Fitting a nanobody to the helical face of a VapC toxin

How does a binder cover greasy side chains when charged ones lie right beside them? Burying hydrocarbon is generally favorable, but taking water away from a charge has a cost. That was the problem posed by this mostly helical site on a VapC family toxin from a Microbacterium type II toxin-antitoxin system. All structures and binding changes here were computed, and none was checked by experiment.

The target sequence was: MILYVDASAVVPLVFDEPTSTRCRHLWDSASAFVSARATYVEVAAAIASAVRASRIDQTEADEARVLLDILWSDVSVVELDELLMLSAADCAREFRLRGYDAVHCASAISAAGVDAVSASGDRALLRAWLEVGLTVADVAE

The starting nanobody was: QVQLQESGGGLVQPGGSLRLSCAASGTIIGSSVVGWYRQAPGKERELVASILGSGRTFYAESVEGRFTISRDNVKNTLYLQMNSLKPEDTAMYYCRDFWYNSWGQGTQVTVSS

Numbering ran sequentially along each chain, not by an antibody scheme. From the binder's framework, Tyr37 hydrogen-bonded to target Glu63, and Leu47 lay against target Val66 and Ile70. In the binding loop CDR2, Ser50 and Leu52 also met target Ile70, while Ser54 and Arg56 engaged target Asp74. In CDR3, Arg96 paired with target Glu63, Phe98 covered target Leu67 and Ile70, and Trp99 sat in a patch around target Trp27.

1. The first candidate, Ser54Thr in CDR2, was predicted to bind better. Serine had hydrogen-bonded to target Asp74. Threonine kept that bond and also pressed against Asp74 and target Phe33, so its extra methyl group probably filled space without sacrificing the hydroxyl. This became the working design.

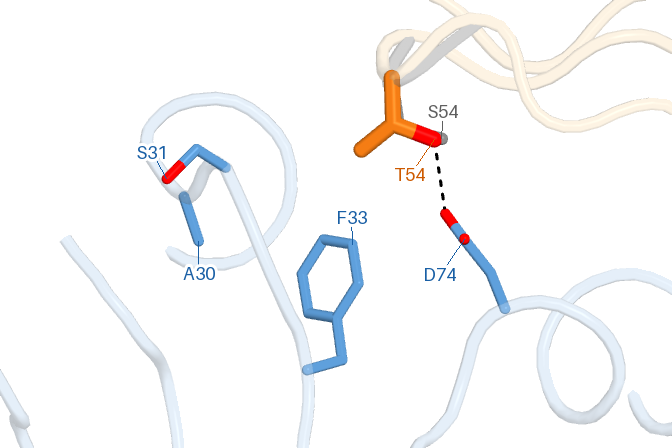
Ser54Thr near target Phe33 and Asp74, with the old side chain gray, the new one orange and target residues blue. Throughout, dashed lines are the polar contacts of just the one model drawn; the description keeps to bonds found in a majority of the models.

2. With Leu52Thr, also in CDR2, the modelled interface deteriorated. Leucine had spanned target Ile70, Leu71 and Asp74, whereas threonine reached only Asp74, to which it hydrogen-bonded. The new bond apparently did not repay the lost hydrophobic contact, and leucine stayed.

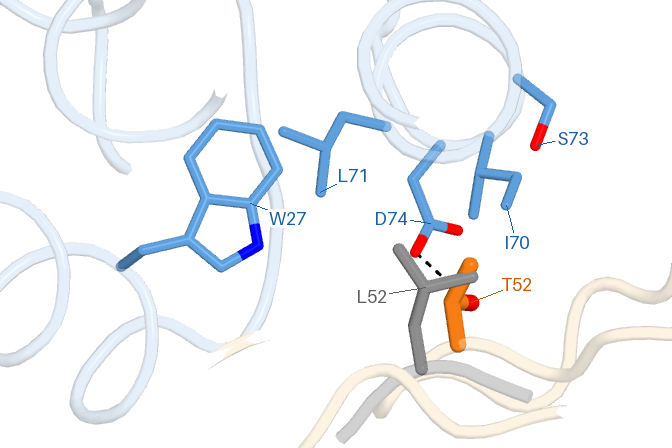
Leu52Thr beside target Ile70, Leu71 and Asp74.

3. Arg56Lys in CDR2 was expected to enhance affinity. Both side chains lay along target Ser73 and Asp74, but lysine lacked arginine's salt bridge to Asp74. Losing a salt bridge would hardly suggest an improvement, so the contacts left this result unexplained. Lys56 joined Thr54 in the working design.

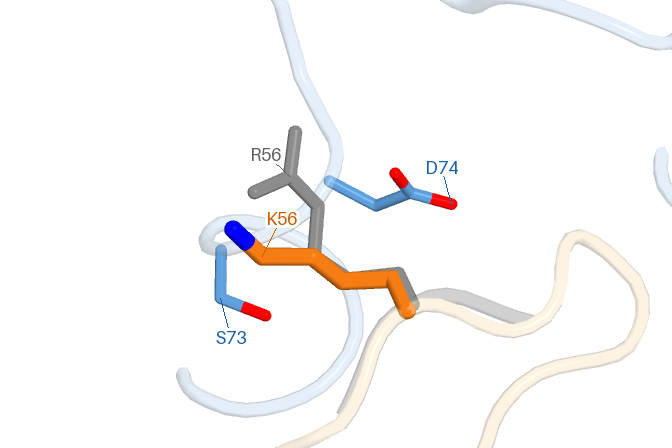
Arg56Lys with target Ser73 and Asp74.

4. In CDR3, the Trp99Phe candidate was predicted to bind far more weakly. Tryptophan had nestled among target Leu13, Arg24, Trp27 and Leu71 and hydrogen-bonded to target Asp28. Phenylalanine offered a smaller ring with no donor, a possible handicap, but the complex could not be placed reliably enough to show what changed. Trp99 was retained.

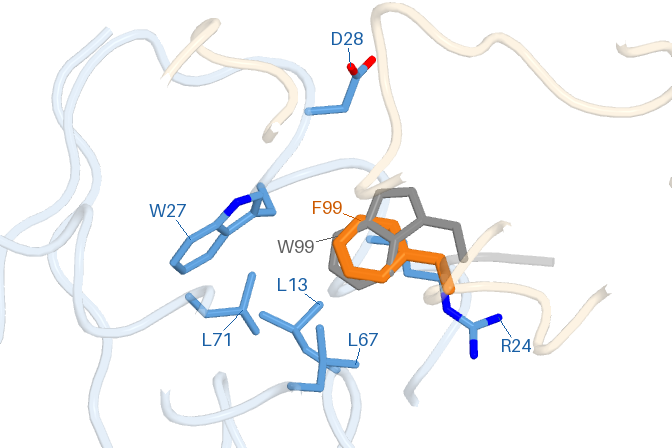
Trp99Phe among target Leu13, Arg24, Trp27 and Asp28.

5. Next door, Phe98Ile was expected to reduce affinity sharply. The phenyl ring had rested on target Leu67 and Ile70, and its replacement yielded no trustworthy binding geometry. Isoleucine is hydrophobic too, so the trouble may have been its shape, which branches close to the backbone. The mutation was dropped.

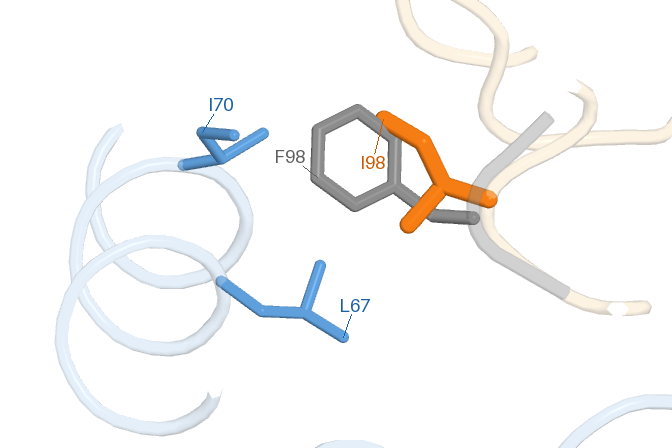
Phe98Ile next to target Leu67 and Ile70.

6. Val33Leu, in CDR1, gave a candidate predicted to bind much worse. Valine had only grazed target Leu67, Ile70 and Leu71, which might look like an invitation to grow the side chain. Yet with leucine the binder's placement became uncertain. Perhaps there was less room than the light contact implied. Valine remained.

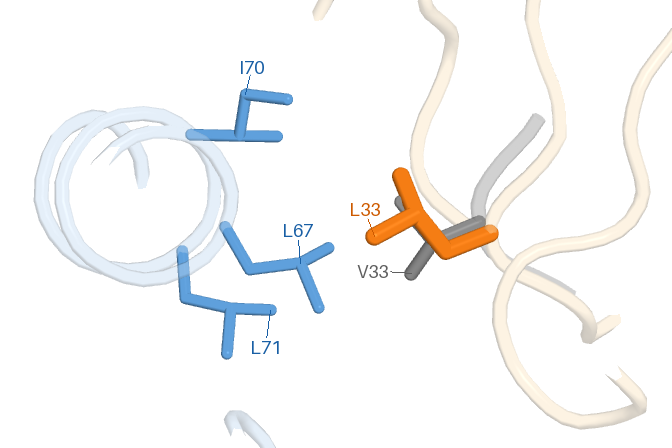
Val33Leu facing target Leu67, Ile70 and Leu71.

7. Back in CDR2, Ser50Met made the modelled interface deteriorate severely. The small serine had already been touching target Ile70, so a long methionine plausibly crowded that spot. This was only an inference, since no dependable arrangement emerged for the candidate. The working design kept its serine.

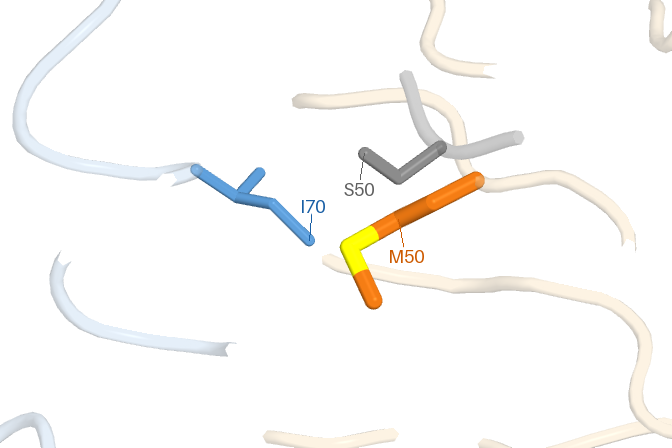
Ser50Met alongside target Ile70.

8. Arg96Glu, a charge reversal in CDR3, was expected to reduce affinity greatly. Arginine's salt bridge to target Glu63 vanished, and glutamate found no lasting partner, probably because like charges repel. Elsewhere, binder Phe58 came away from target Asp69 and Ser73. New hydrogen bonds, from binder Lys56 to the target Ser73 backbone and from the binder Trp99 backbone to target Arg24, evidently did not compensate. Arg96 stayed.

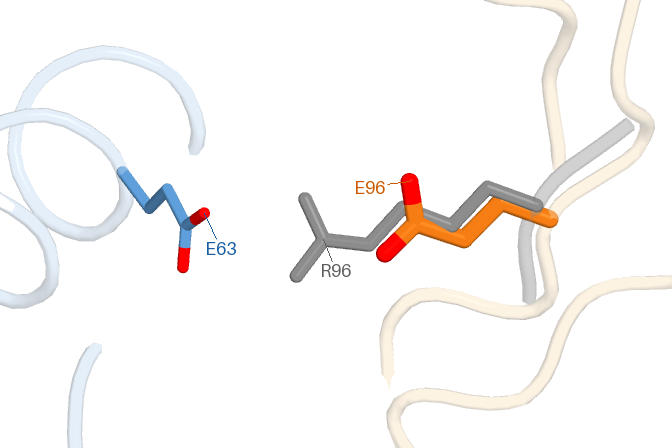
Arg96Glu opposite target Glu63.

9. The candidate carrying Trp99Lys was predicted to bind far worse. One might have imagined lysine pairing with target Asp28, but no reliable complex supported that idea. A thin, charged chain was presumably a poor substitute for the broad ring that had covered target Leu13, Trp27 and Leu71. It was not carried forward.

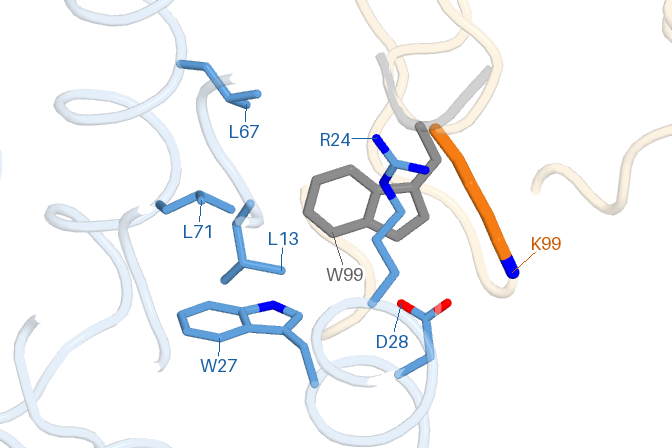
Trp99Lys laid onto the earlier design's pose, with target Leu13, Trp27, Asp28 and Leu71.

10. With Leu52Val, the nanobody was predicted to bind much more weakly. Valine touched target Asp74 but, like threonine, missed target Ile70 and Leu71, suggesting that leucine's reach mattered. Binder Leu47 also lost target Val66, and binder Phe58 lost target Asp69 and Ile70. Binder Lys56 gained a hydrogen bond to target Ser73, and binder Trp99 gained one to target Arg24 along with contact to target Leu67, but these were seemingly not enough. Leucine was kept.

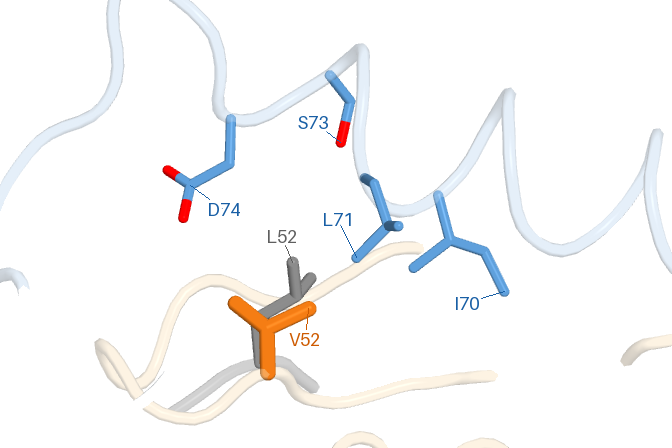
Leu52Val near target Ile70, Leu71 and Asp74.

11. Phe98Asp left predicted binding about the same. Aspartate still met target Leu67, though not Ile70. Binder Trp99 added contact with target Leu67 and a backbone hydrogen bond to target Arg24, while binder Thr54 lost its packing against target Asp74. These shifts may have balanced out, although they did not really explain why a charge was tolerated where isoleucine was not. With no clear gain, Phe98 remained.

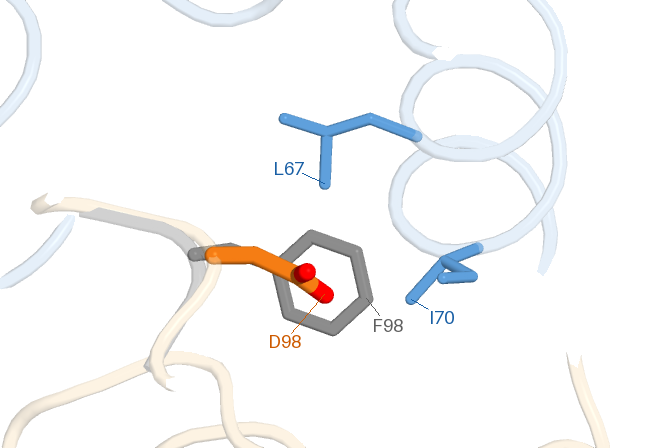
Phe98Asp with target Leu67 and Ile70.

12. Leu52Phe was expected to reduce affinity substantially. Leucine's fit against target Ile70, Leu71 and Asp74 gave way to a complex too uncertain to interpret. The shorter replacements had fallen short of the hydrophobic patch, and this rigid ring was possibly too bulky for it. The working design was unchanged.

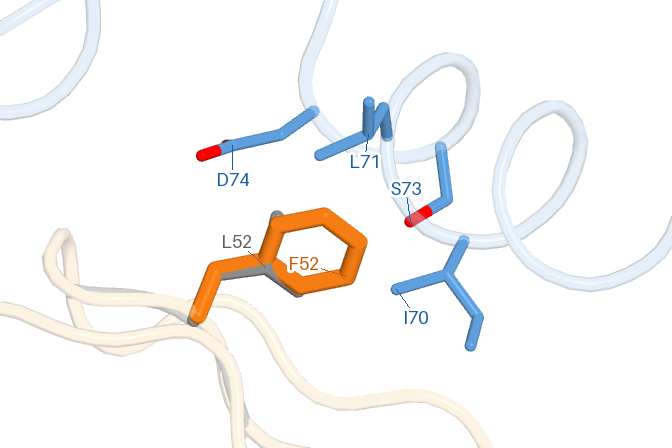
Leu52Phe laid onto the earlier design's pose, beside target Ile70, Leu71 and Asp74.

13. The Phe58Asn candidate, altered in CDR2, was predicted to bind more tightly. Phenylalanine had leaned on target Asp69, Ile70 and Ser73. Asparagine exchanged that packing for a hydrogen bond to Ser73, and binder Trp99 picked up contact with target Leu67. A small amide probably suited this partly polar spot better than a greasy ring. Asn58 entered the working design.

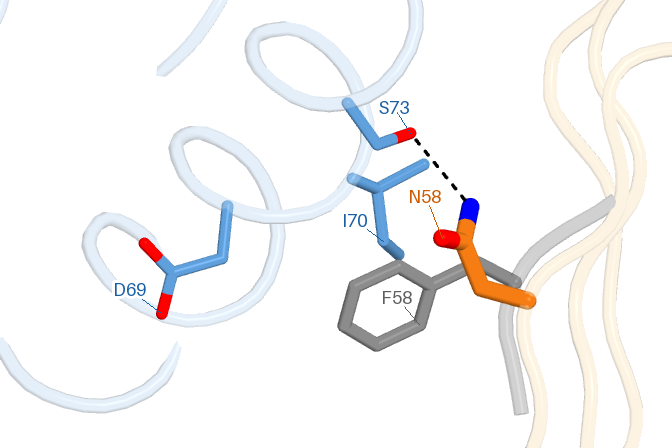
Phe58Asn among target Asp69, Ile70 and Ser73.

14. Lys56Arg, which restored the original residue, made little difference to predicted affinity. Arginine kept lysine's contacts with target Ser73 and Asp74 and added a hydrogen bond to the Ser73 backbone, without recovering the earlier salt bridge. Lysine's advantage may therefore have depended on its surroundings, which now included binder Asn58. Lys56 stayed.

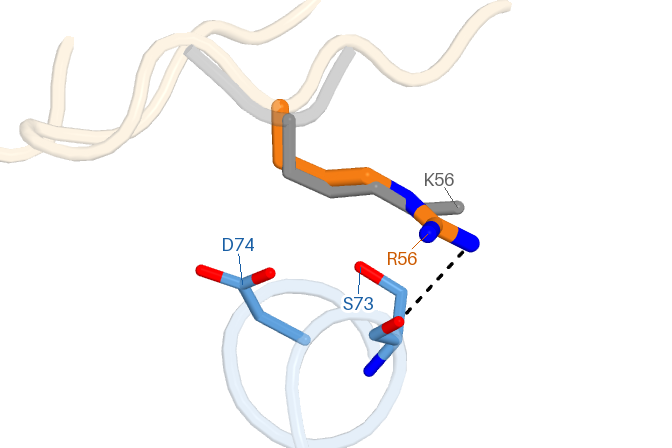
Lys56Arg alongside target Ser73 and Asp74.

15. With Trp99Tyr, the nanobody was predicted to bind about as well as before. Tyrosine held on to target Leu13, Arg24 and Leu67 and bonded to Arg24 through its own backbone, but gave up target Trp27, Leu71 and Asp28. Binder Ser31 now hydrogen-bonded to Asp28 and binder Val33 settled against Leu67, while binder Tyr37 lost its bond to target Glu63. This redistribution may have let tyrosine serve where phenylalanine had not. Trp99 was retained.

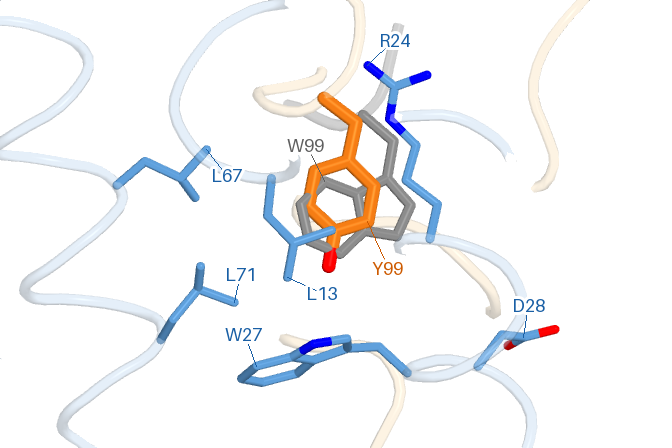
Trp99Tyr surrounded by target Leu13, Arg24, Asp28 and Leu67.

The best design overall was Ser54Thr + Arg56Lys + Phe58Asn, which was predicted to bind far better than the starting nanobody, with a confidently modelled interface.

Its sequence was: QVQLQESGGGLVQPGGSLRLSCAASGTIIGSSVVGWYRQAPGKERELVASILGTGKTNYAESVEGRFTISRDNVKNTLYLQMNSLKPEDTAMYYCRDFWYNSWGQGTQVTVSS

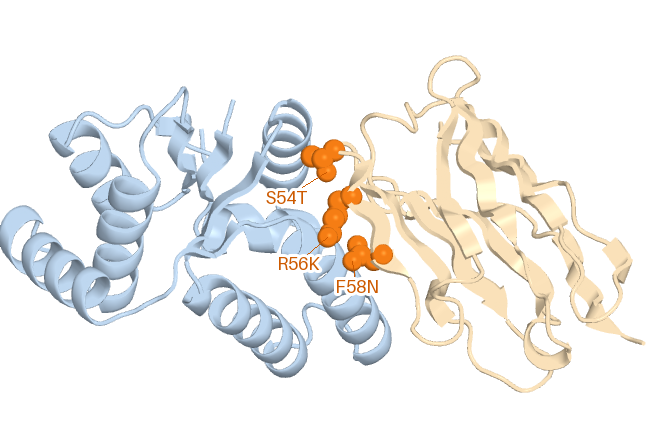
The whole final complex, with the target pale blue, the binder pale orange and side chains that differ from the start as orange spheres.

So what did this target want from a binder? At the hydrophobic center, the predictions favored a close fit: leucine at binder position 52 to reach target Ile70 and Leu71, with the small Val33 and Ser50 nearby. They favored a positive Arg96 opposite target Glu63, and at binder position 99 an aromatic ring bearing a polar group, either tryptophan or tyrosine. Position 98 accepted phenylalanine or aspartate. Framework Tyr37 and Leu47 also made contacts but were never varied.

Around target Ser73 and Asp74, the predictions favored compact hydrogen-bonding residues, threonine at binder position 54 and asparagine at 58, with lysine or arginine about equal at 56 once that asparagine was present. The changes they argued against were shortening or enlarging Leu52, growing Val33 or Ser50, reversing the charge at 96, putting isoleucine at 98, and replacing Trp99 with phenylalanine or lysine.